Student: The target is a DUF7000 domain-containing protein from Flavobacteriaceae.

Target sequence: MKELQQHIAEYNKQMKLGSIPKTYQKLMKYLMGLRAYFIRQYANEFVIGSFYQGYMDISYFPITPKVLKAQQLKIGLIFNHEKMQFENWLVGQNKQVQKEYWLLCKEQQWDQYPLSSTAQNSIIKHPIIKNPDFEQLDILTKTIEKETLQFITAITNTFPNR

Starting minibinder sequence: MVTESDFSLRERAILILAARELGLSLSESILTITPQEYKEAREAMGRAIIAKFPDHPEVKRLARMFMAI

Predicted starting complex, target first:
């Protein structure tokens, strides 16, 4: 396909400028450090999973409060590369549990957060920080922490039980 | 053995560009699927990429490498 070849050529041009590879490396280091921060702060309260780097699309690690793990639910802390934003996702332990909870929320008209349009990949995708300021990493980390705890609290306080 | 870390930034970009031409993505589902389900989904995506881009040797090589993770 000539269109794909044109996109690859443009990618190669941008990579030769040098700033994109350096920024990507710094971003990956930051995300791994963010995971380490959550482990240090919340290892007694959250089960924190492995980091997924992805393919320049999304990068994430699971942050599952023990109370939600008991309900077969997981929280993800996501960086969305395309939208340049951090997000919190609510997902099921597996596709079947995810679909069951998504349907339960829809039937009960639970509306604390907008549900995902389908149950395919998540129950909820919640943006927490758009256009993050990577020049202020301490502030960024504290903001991510605050927003993530708010999301977790809202879910654990109001989310339907099966 | 091929692992996720074996892919350079450029190779990852080529794979995502090829997958987008097909309207496909796997990264969003990995939180909710088993390792075996992920392996099967990678193999299906790699075969679709190879079928879509028969005249792109590098794209096909990367798709086979992605399947082999």
């Amino acid at each position: 396909m000539k269109e794909l070849q044109q996109h690859i050529a443009e990618y190669n041009k941008q990579m030769k400028l040098g700033s994109i590879p350096k920024t990507y490396q710094k971003l990956m280091k930051y995300l791994m450090g963010l995971r380490a921060y959550f482990i240090r702060q919340y290892a007694n309260e959250f089960v924190i999973g492995s980091f997924y780097q992805g393919y320049m699309d999304i990068s994430y690690f699971p942050i599952t409060p023990k109370v939600l793990k008991a309900q077969q639910l997981k929280i993800g802390l996501i960086f969305n590369h395309e939208k340049m934003q951090f997000e919190n996702w609510l997902v099921g332990q597996n596709k079947q549990v995810q679909k069951e909870y998504w349907l339960l929320c829809k039937e009960q008209q639970w509306d604390q957060y907008p549900l995902s349009s389908t149950a395919q990949n998540s129950i909820i995708k919640h943006p927490i920080i758009k256009n993050p300021d990577f020049e202020q990493l301490d502030i960024l980390t504290k903001t991510i922490e605050k927003e993530t705890l708010q999301f977790i609290t809202a879910i654990t306080n109001t989310f339907p039980n099966r | 053995m091929v692992t996720e870390s074996d892919f350079s930034l450029r190779e990852r970009a080529i794979l995502i560009l090829a997958a987008r031409e097909l309207g496909l993505s796997l990264s969003e589902s990995i939180l909710t699927i088993t390792p075996q389900e992920y392996k099967e989904a990678r193999e299906a995506m790699g075969r679709a990429i190879i079928a879509k881009f028969p005249d792109h040797p590098e794209v096909k090589r990367l798709a086979r490498m992605f399947m082999a993770i």

Tutor: All structures and outcomes here are computed predictions, with no experimental check.

Student: What does S29L do to the starting binder?

Tutor: It scores below the start. Loop residue S29 only grazes target K95 and N121, and with leucine the binder can no longer be placed reliably. Such light contacts don't explain the loss. The start remains the running best.

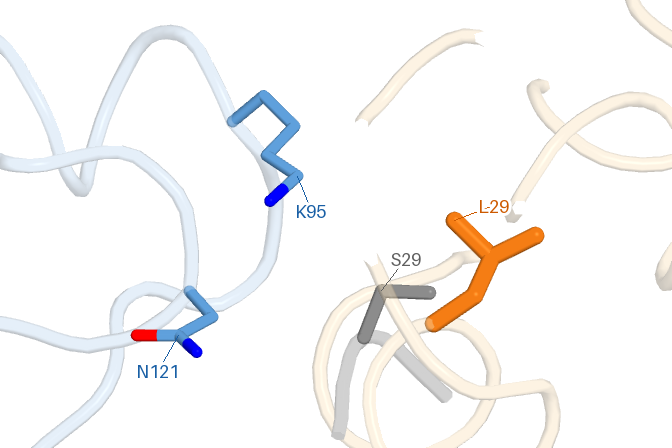
S29L near target K95 and N121, with the old side chain gray, the new one orange and target residues blue. In every panel, a dashed line is a polar contact in that particular model; the description keeps to bonds found in a majority of the models.

Student: What about L9W, in the binder's first helix?

Tutor: Predicted binding is reduced. L9 nestles among target M15, P21, Y24 and M56, and its backbone hydrogen-bonds to target Y11. Tryptophan leaves the bound arrangement uncertain, possibly because its rings are too bulky for this hydrophobic pocket.

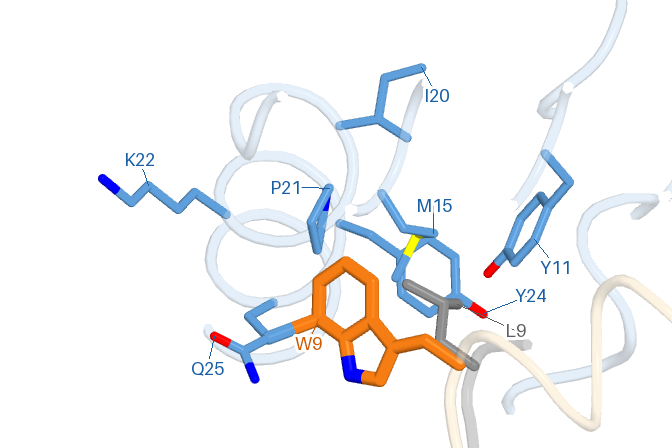
L9W with target Y11, M15, P21 and Y24.

Student: And R12L, on the same helix?

Tutor: The predicted effect is negative. R12 hydrogen-bonds to the backbone of target G54 and lies against target Y55. A leucine side chain cannot donate that bond, which may be why this candidate has no dependable placement.

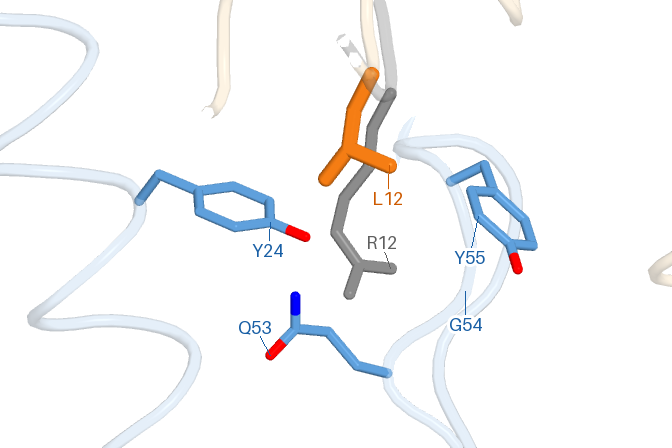
R12L with target Q53, G54 and Y55.

Student: How does R12Q compare?

Tutor: It also scores below the running best, again without a trustworthy model of the complex. Glutamine can donate hydrogen bonds but is shorter and uncharged, so arginine's reach or its flat, charged tip probably matters beside target G54 and Y55.

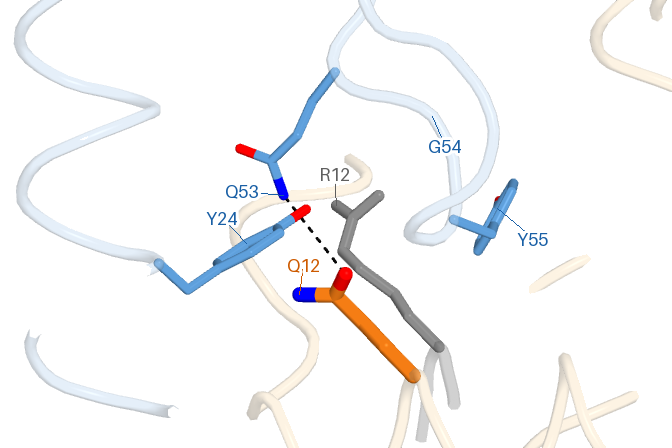
R12Q with target Q53, G54 and Y55.

Student: What happens with L31I, in the binder's long loop?

Tutor: Predicted binding is essentially unchanged, so leucine stays. Both isomers rest against target Y60, W89 and V91 and make a backbone hydrogen bond to target K74. This hydrophobic patch seems to accept either branching pattern.

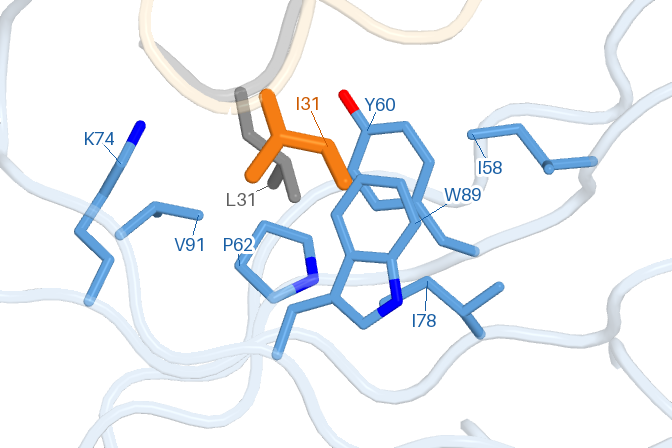
L31I with target Y60, K74, W89 and V91.

Student: And T32G, next door?

Tutor: The modelled interface improves, and this candidate becomes the running best. Threonine sits against target V91 and Q98, whereas glycine only skims the target from V91 through K95 and at Q98. Binder E37 gains a contact with target K95. Removing the side chain may let the loop settle more comfortably.

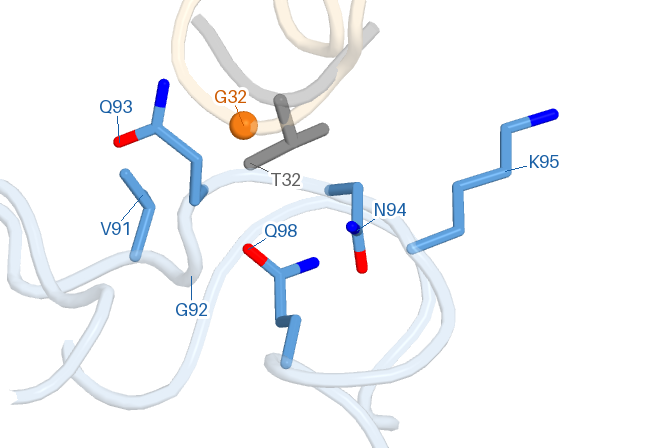
T32G with target V91, K95 and Q98.

Student: With T32G in place, what does L17R do?

Tutor: It is computed to be unfavorable. L17, in the first helix, touches target H7 and I8. Arginine forms a salt bridge with target E3, contacts L4 and hydrogen-bonds to H7, but gives up I8. The new polar bonds apparently don't repay the loss of leucine's nonpolar fit.

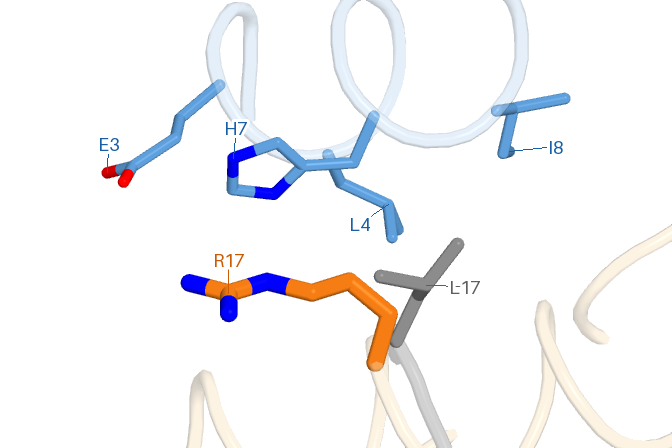
L17R with target E3, L4, H7 and I8.

Student: How about E37Q, in the binder's second helix?

Tutor: It scores about level with the running best and is not kept. Glutamate lies against target N94 and K95, while glutamine only brushes them. Neither the charge nor the closer contact appears to contribute much.

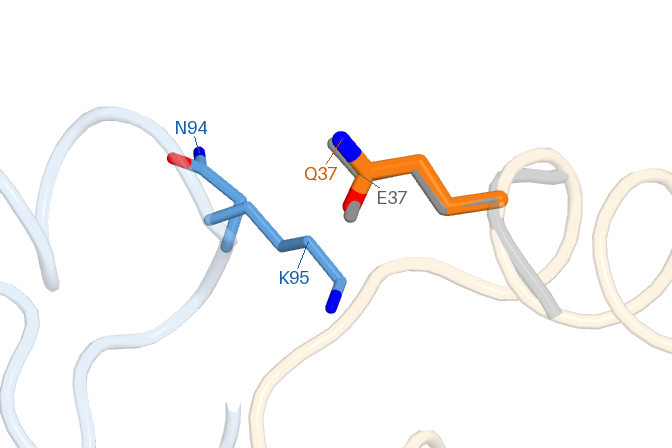
E37Q with target N94 and K95.

Student: What does L15G do, back in the first helix?

Tutor: Predicted binding is greatly reduced. L15 leans on the ring of target Y55, and with glycine the binder's position becomes uncertain. Losing that hydrophobic contact is a likely cause, and glycine may also loosen the helix.

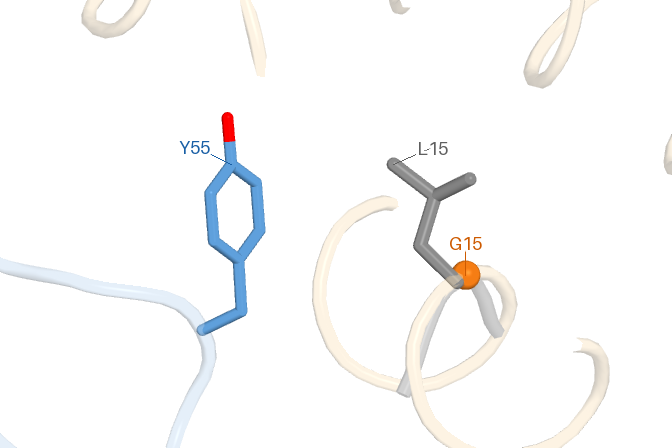
L15G with target Y55.

Student: And the neighboring substitution, I16G?

Tutor: Its predicted effect is positive, so it joins T32G in the running best. Isoleucine presses against target D57, while glycine has just a glancing contact with target Y55. Binder S25 now hydrogen-bonds to target D57, and binder E4 and A13 reach target Y52 and M56 respectively, though binder L17 loses target I8. Clearing a greasy group from beside the aspartate plausibly makes room for a polar partner.

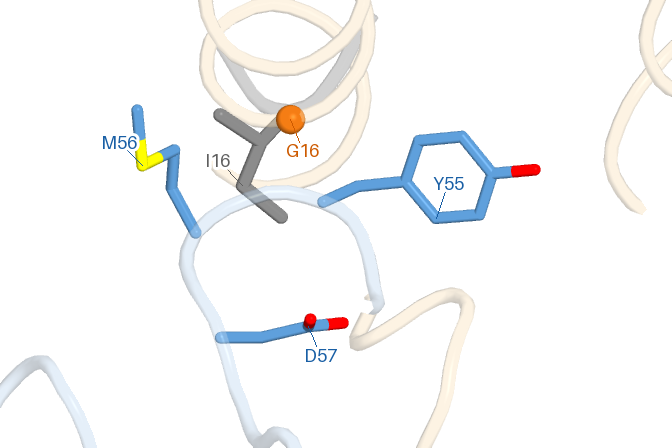
I16G with target Y55, M56 and D57.

Student: What comes of R10M on that background?

Tutor: The predicted effect is neutral, and arginine stays. In the running best, this first-helix residue rests on target Y11. Methionine keeps that contact and adds target N12 and M15, so touching more residues need not bring a gain.

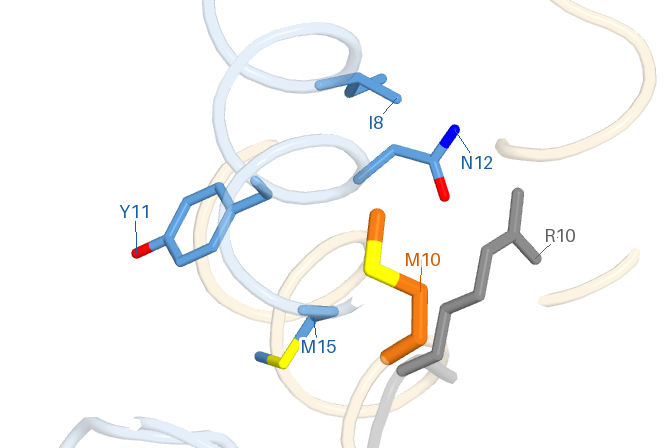
R10M with target Y11, N12 and M15.

Student: Returning to the loop, what about L31M?

Tutor: Predicted binding is about the same, so it is not adopted. Methionine keeps target Y60, W89 and V91 and reaches I78, but drops the backbone hydrogen bond that leucine now makes to Y60. Binder S25 and E37 gain contacts with target D57 and N94 respectively, while binder A13 loses target M56. These changes may cancel out.

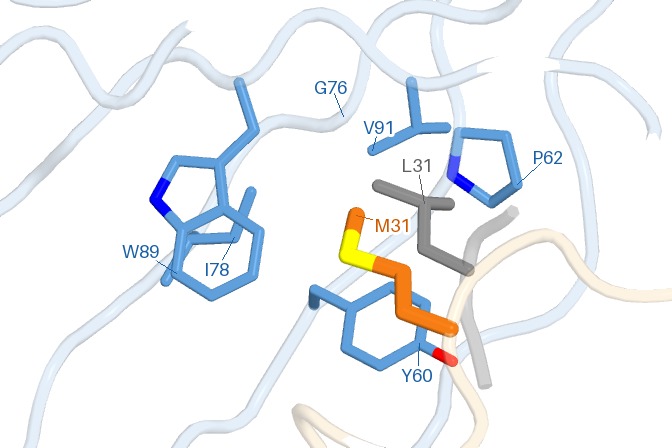
L31M with target Y60, I78, W89 and V91.

Student: And I33S, further along that loop?

Tutor: It scores far above the running best and is carried forward. Isoleucine lies against target K95, whereas serine makes only faint contact with target K74, Q93 and K95. Binder E28 now nestles against target K125, and binder T34 against target N94. Binder E4 shifts its hydrogen bond from target Y55 to the G54 backbone, and binder L31 loses target W89. A small polar residue probably suits this polar surface and lets its neighbors reseat.

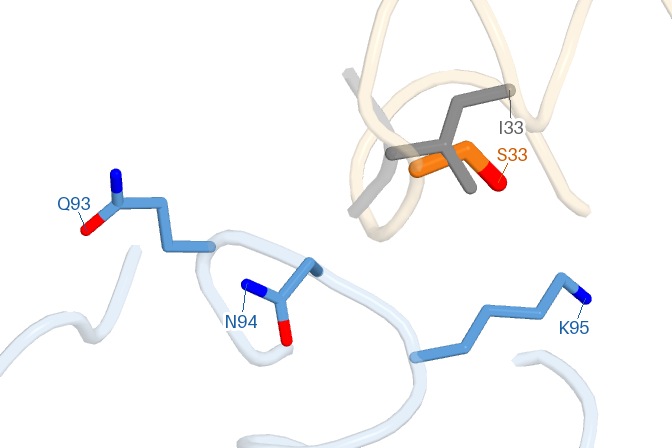
I33S with target Q93, N94 and K95.

Student: How does R10A fare from there?

Tutor: The modelled interface is neither better nor worse, so the running best stands. R10 here contacts target Y11 and hydrogen-bonds to target N12. Alanine loses that bond but still touches Y11 and bonds to it through the backbone, suggesting the long side chain is dispensable.

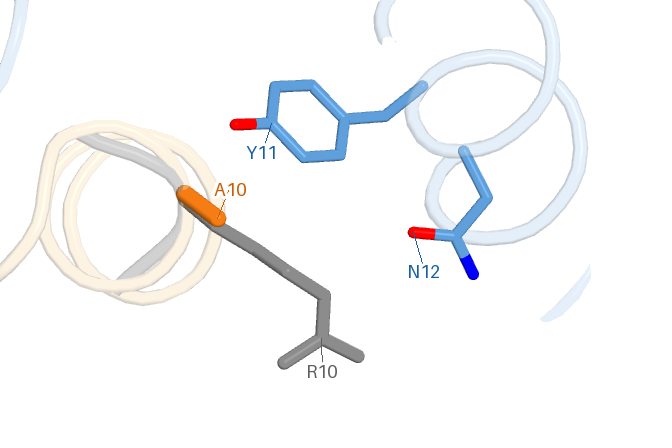
R10A with target Y11 and N12.

Student: What about the loop substitution S27D?

Tutor: The modelled interface deteriorates. S27 fits against target Y52 and I58 and hydrogen-bonds to target D57 through both side chain and backbone. Aspartate bonds to target Y52 and the backbones of Y55, D57 and I58, but brings its negative charge close to D57. Binder L26 loses its backbone bond to that residue, and binder A13 and E28 lose packing with target M56 and K125 respectively. Repulsion likely outweighs the added bonds.

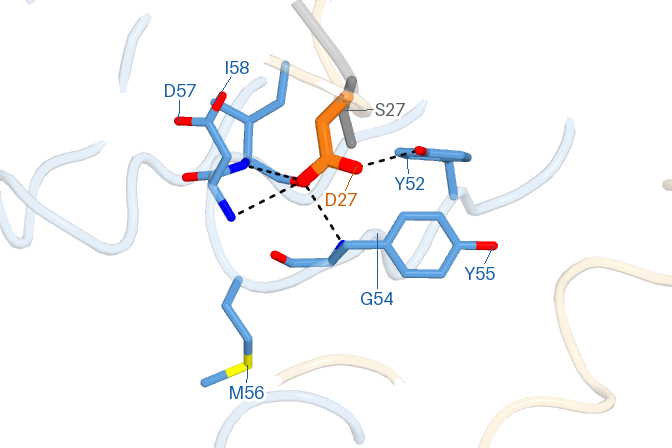
S27D with target Y52, Y55, D57 and I58.

Student: What does R20I do in the first helix?

Tutor: It is computed to be strongly unfavorable. R20 hydrogen-bonds to the backbone of target M56, while isoleucine finds no lasting partner. Binder E4, L9 and R10 also lose their respective contacts with target G54, M56 and Y11, so this polar link may help position the helix.

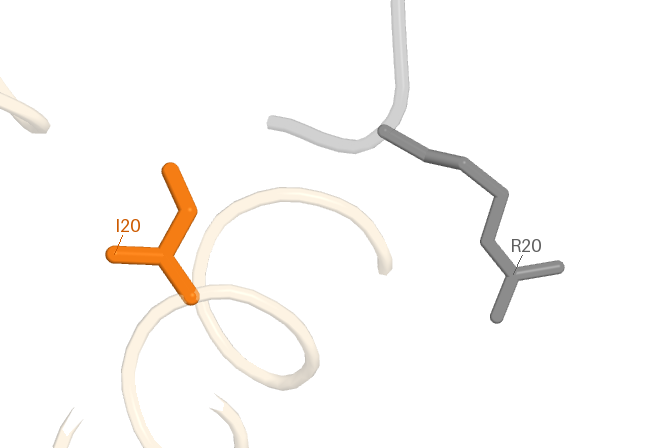
R20I, with the old binder laid onto the new pose and no target residue close enough to draw.

Student: And R20K?

Tutor: Predicted binding is roughly unchanged, and arginine is retained. Lysine trades the bond to target M56 for a salt bridge with target E82. Taken with isoleucine, this suggests the position needs a long, positive side chain, with some freedom in its partner.

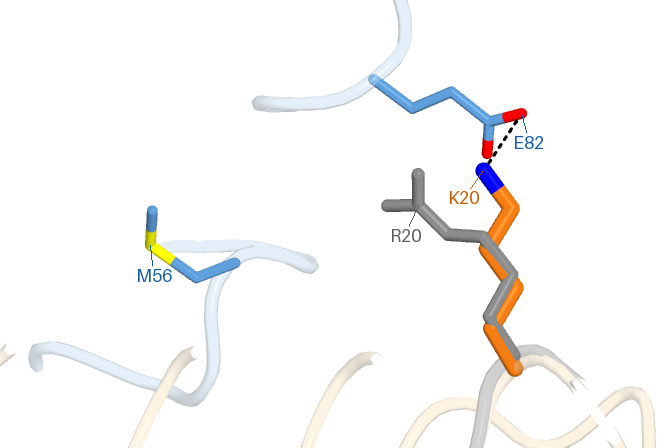
R20K with target M56 and E82.

Student: What is the effect of R10T?

Tutor: It scores on a par with the running best, which stays. Threonine keeps the contact with target Y11 and loses the hydrogen bond to target N12. As with methionine and alanine, touching Y11 seems to be enough.

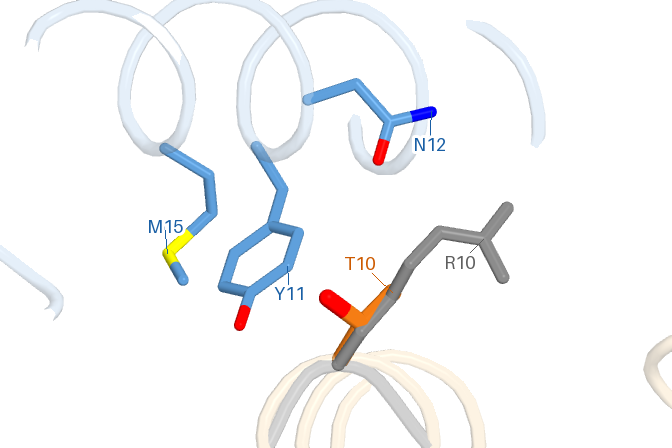
R10T with target Y11, N12 and M15.

Student: And R12W?

Tutor: The predicted effect is negative. R12 now lies along target Q53 and Y55 and bonds to the G54 backbone, whereas tryptophan keeps only Y55. Binder E4 moves its hydrogen bond from target G54 back to Y55. Binder F7 and L9 lose target Y55 and M15 respectively, although binder L17 regains target I8. Like leucine and glutamine, tryptophan apparently cannot reproduce arginine's polar reach.

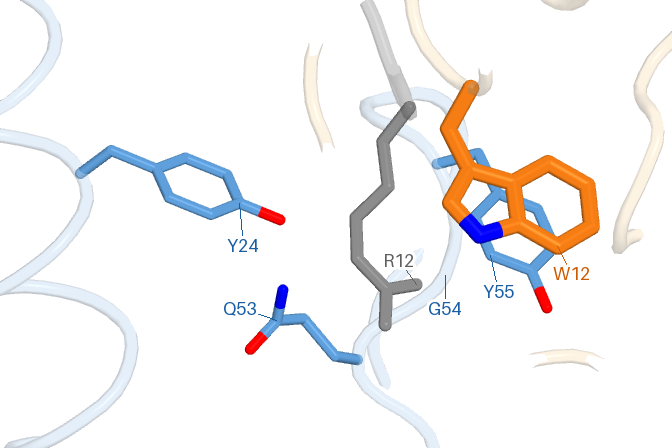
R12W with target Q53, G54 and Y55.

Student: Which candidate is best overall?

Tutor: The one carrying I16G/T32G/I33S, which scores far above the start and has a confidently modelled interface.

Its sequence: MVTESDFSLRERAILGLAARELGLSLSESILGSTPQEYKEAREAMGRAIIAKFPDHPEVKRLARMFMAI

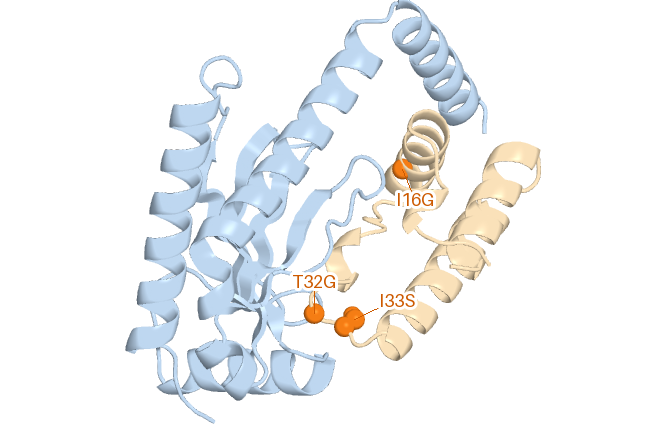
The whole final complex, with the target pale blue, the binder pale orange and side chains that differ from the start as orange spheres.

Student: So what does this target want from a binder?

Tutor: In the binder's first helix, the predictions favor leucine at 9 for the pocket around target M15 and Y24, leucine at 15 against target Y55, and arginine at 12 for the target G54 backbone. They prefer leucine to arginine at 17, and arginine or lysine at 20. Position 10 is tolerant.

In the binder's loop, they favor serine at 27 beside target D57 and a hydrophobic residue at 31 against target Y60 and V91, where leucine, isoleucine and methionine all serve. Glycine at 16 and 32 and serine at 33 are preferred to the bulkier starting residues, probably because they let other contacts form.

They disfavor tryptophan at binder position 9, leucine at 29, a negative charge at 27 and isoleucine at 20. Trimming depends on the site: glycine is favored at 16, where isoleucine meets the target's aspartate, but strongly disfavored at 15, where leucine covers its tyrosine.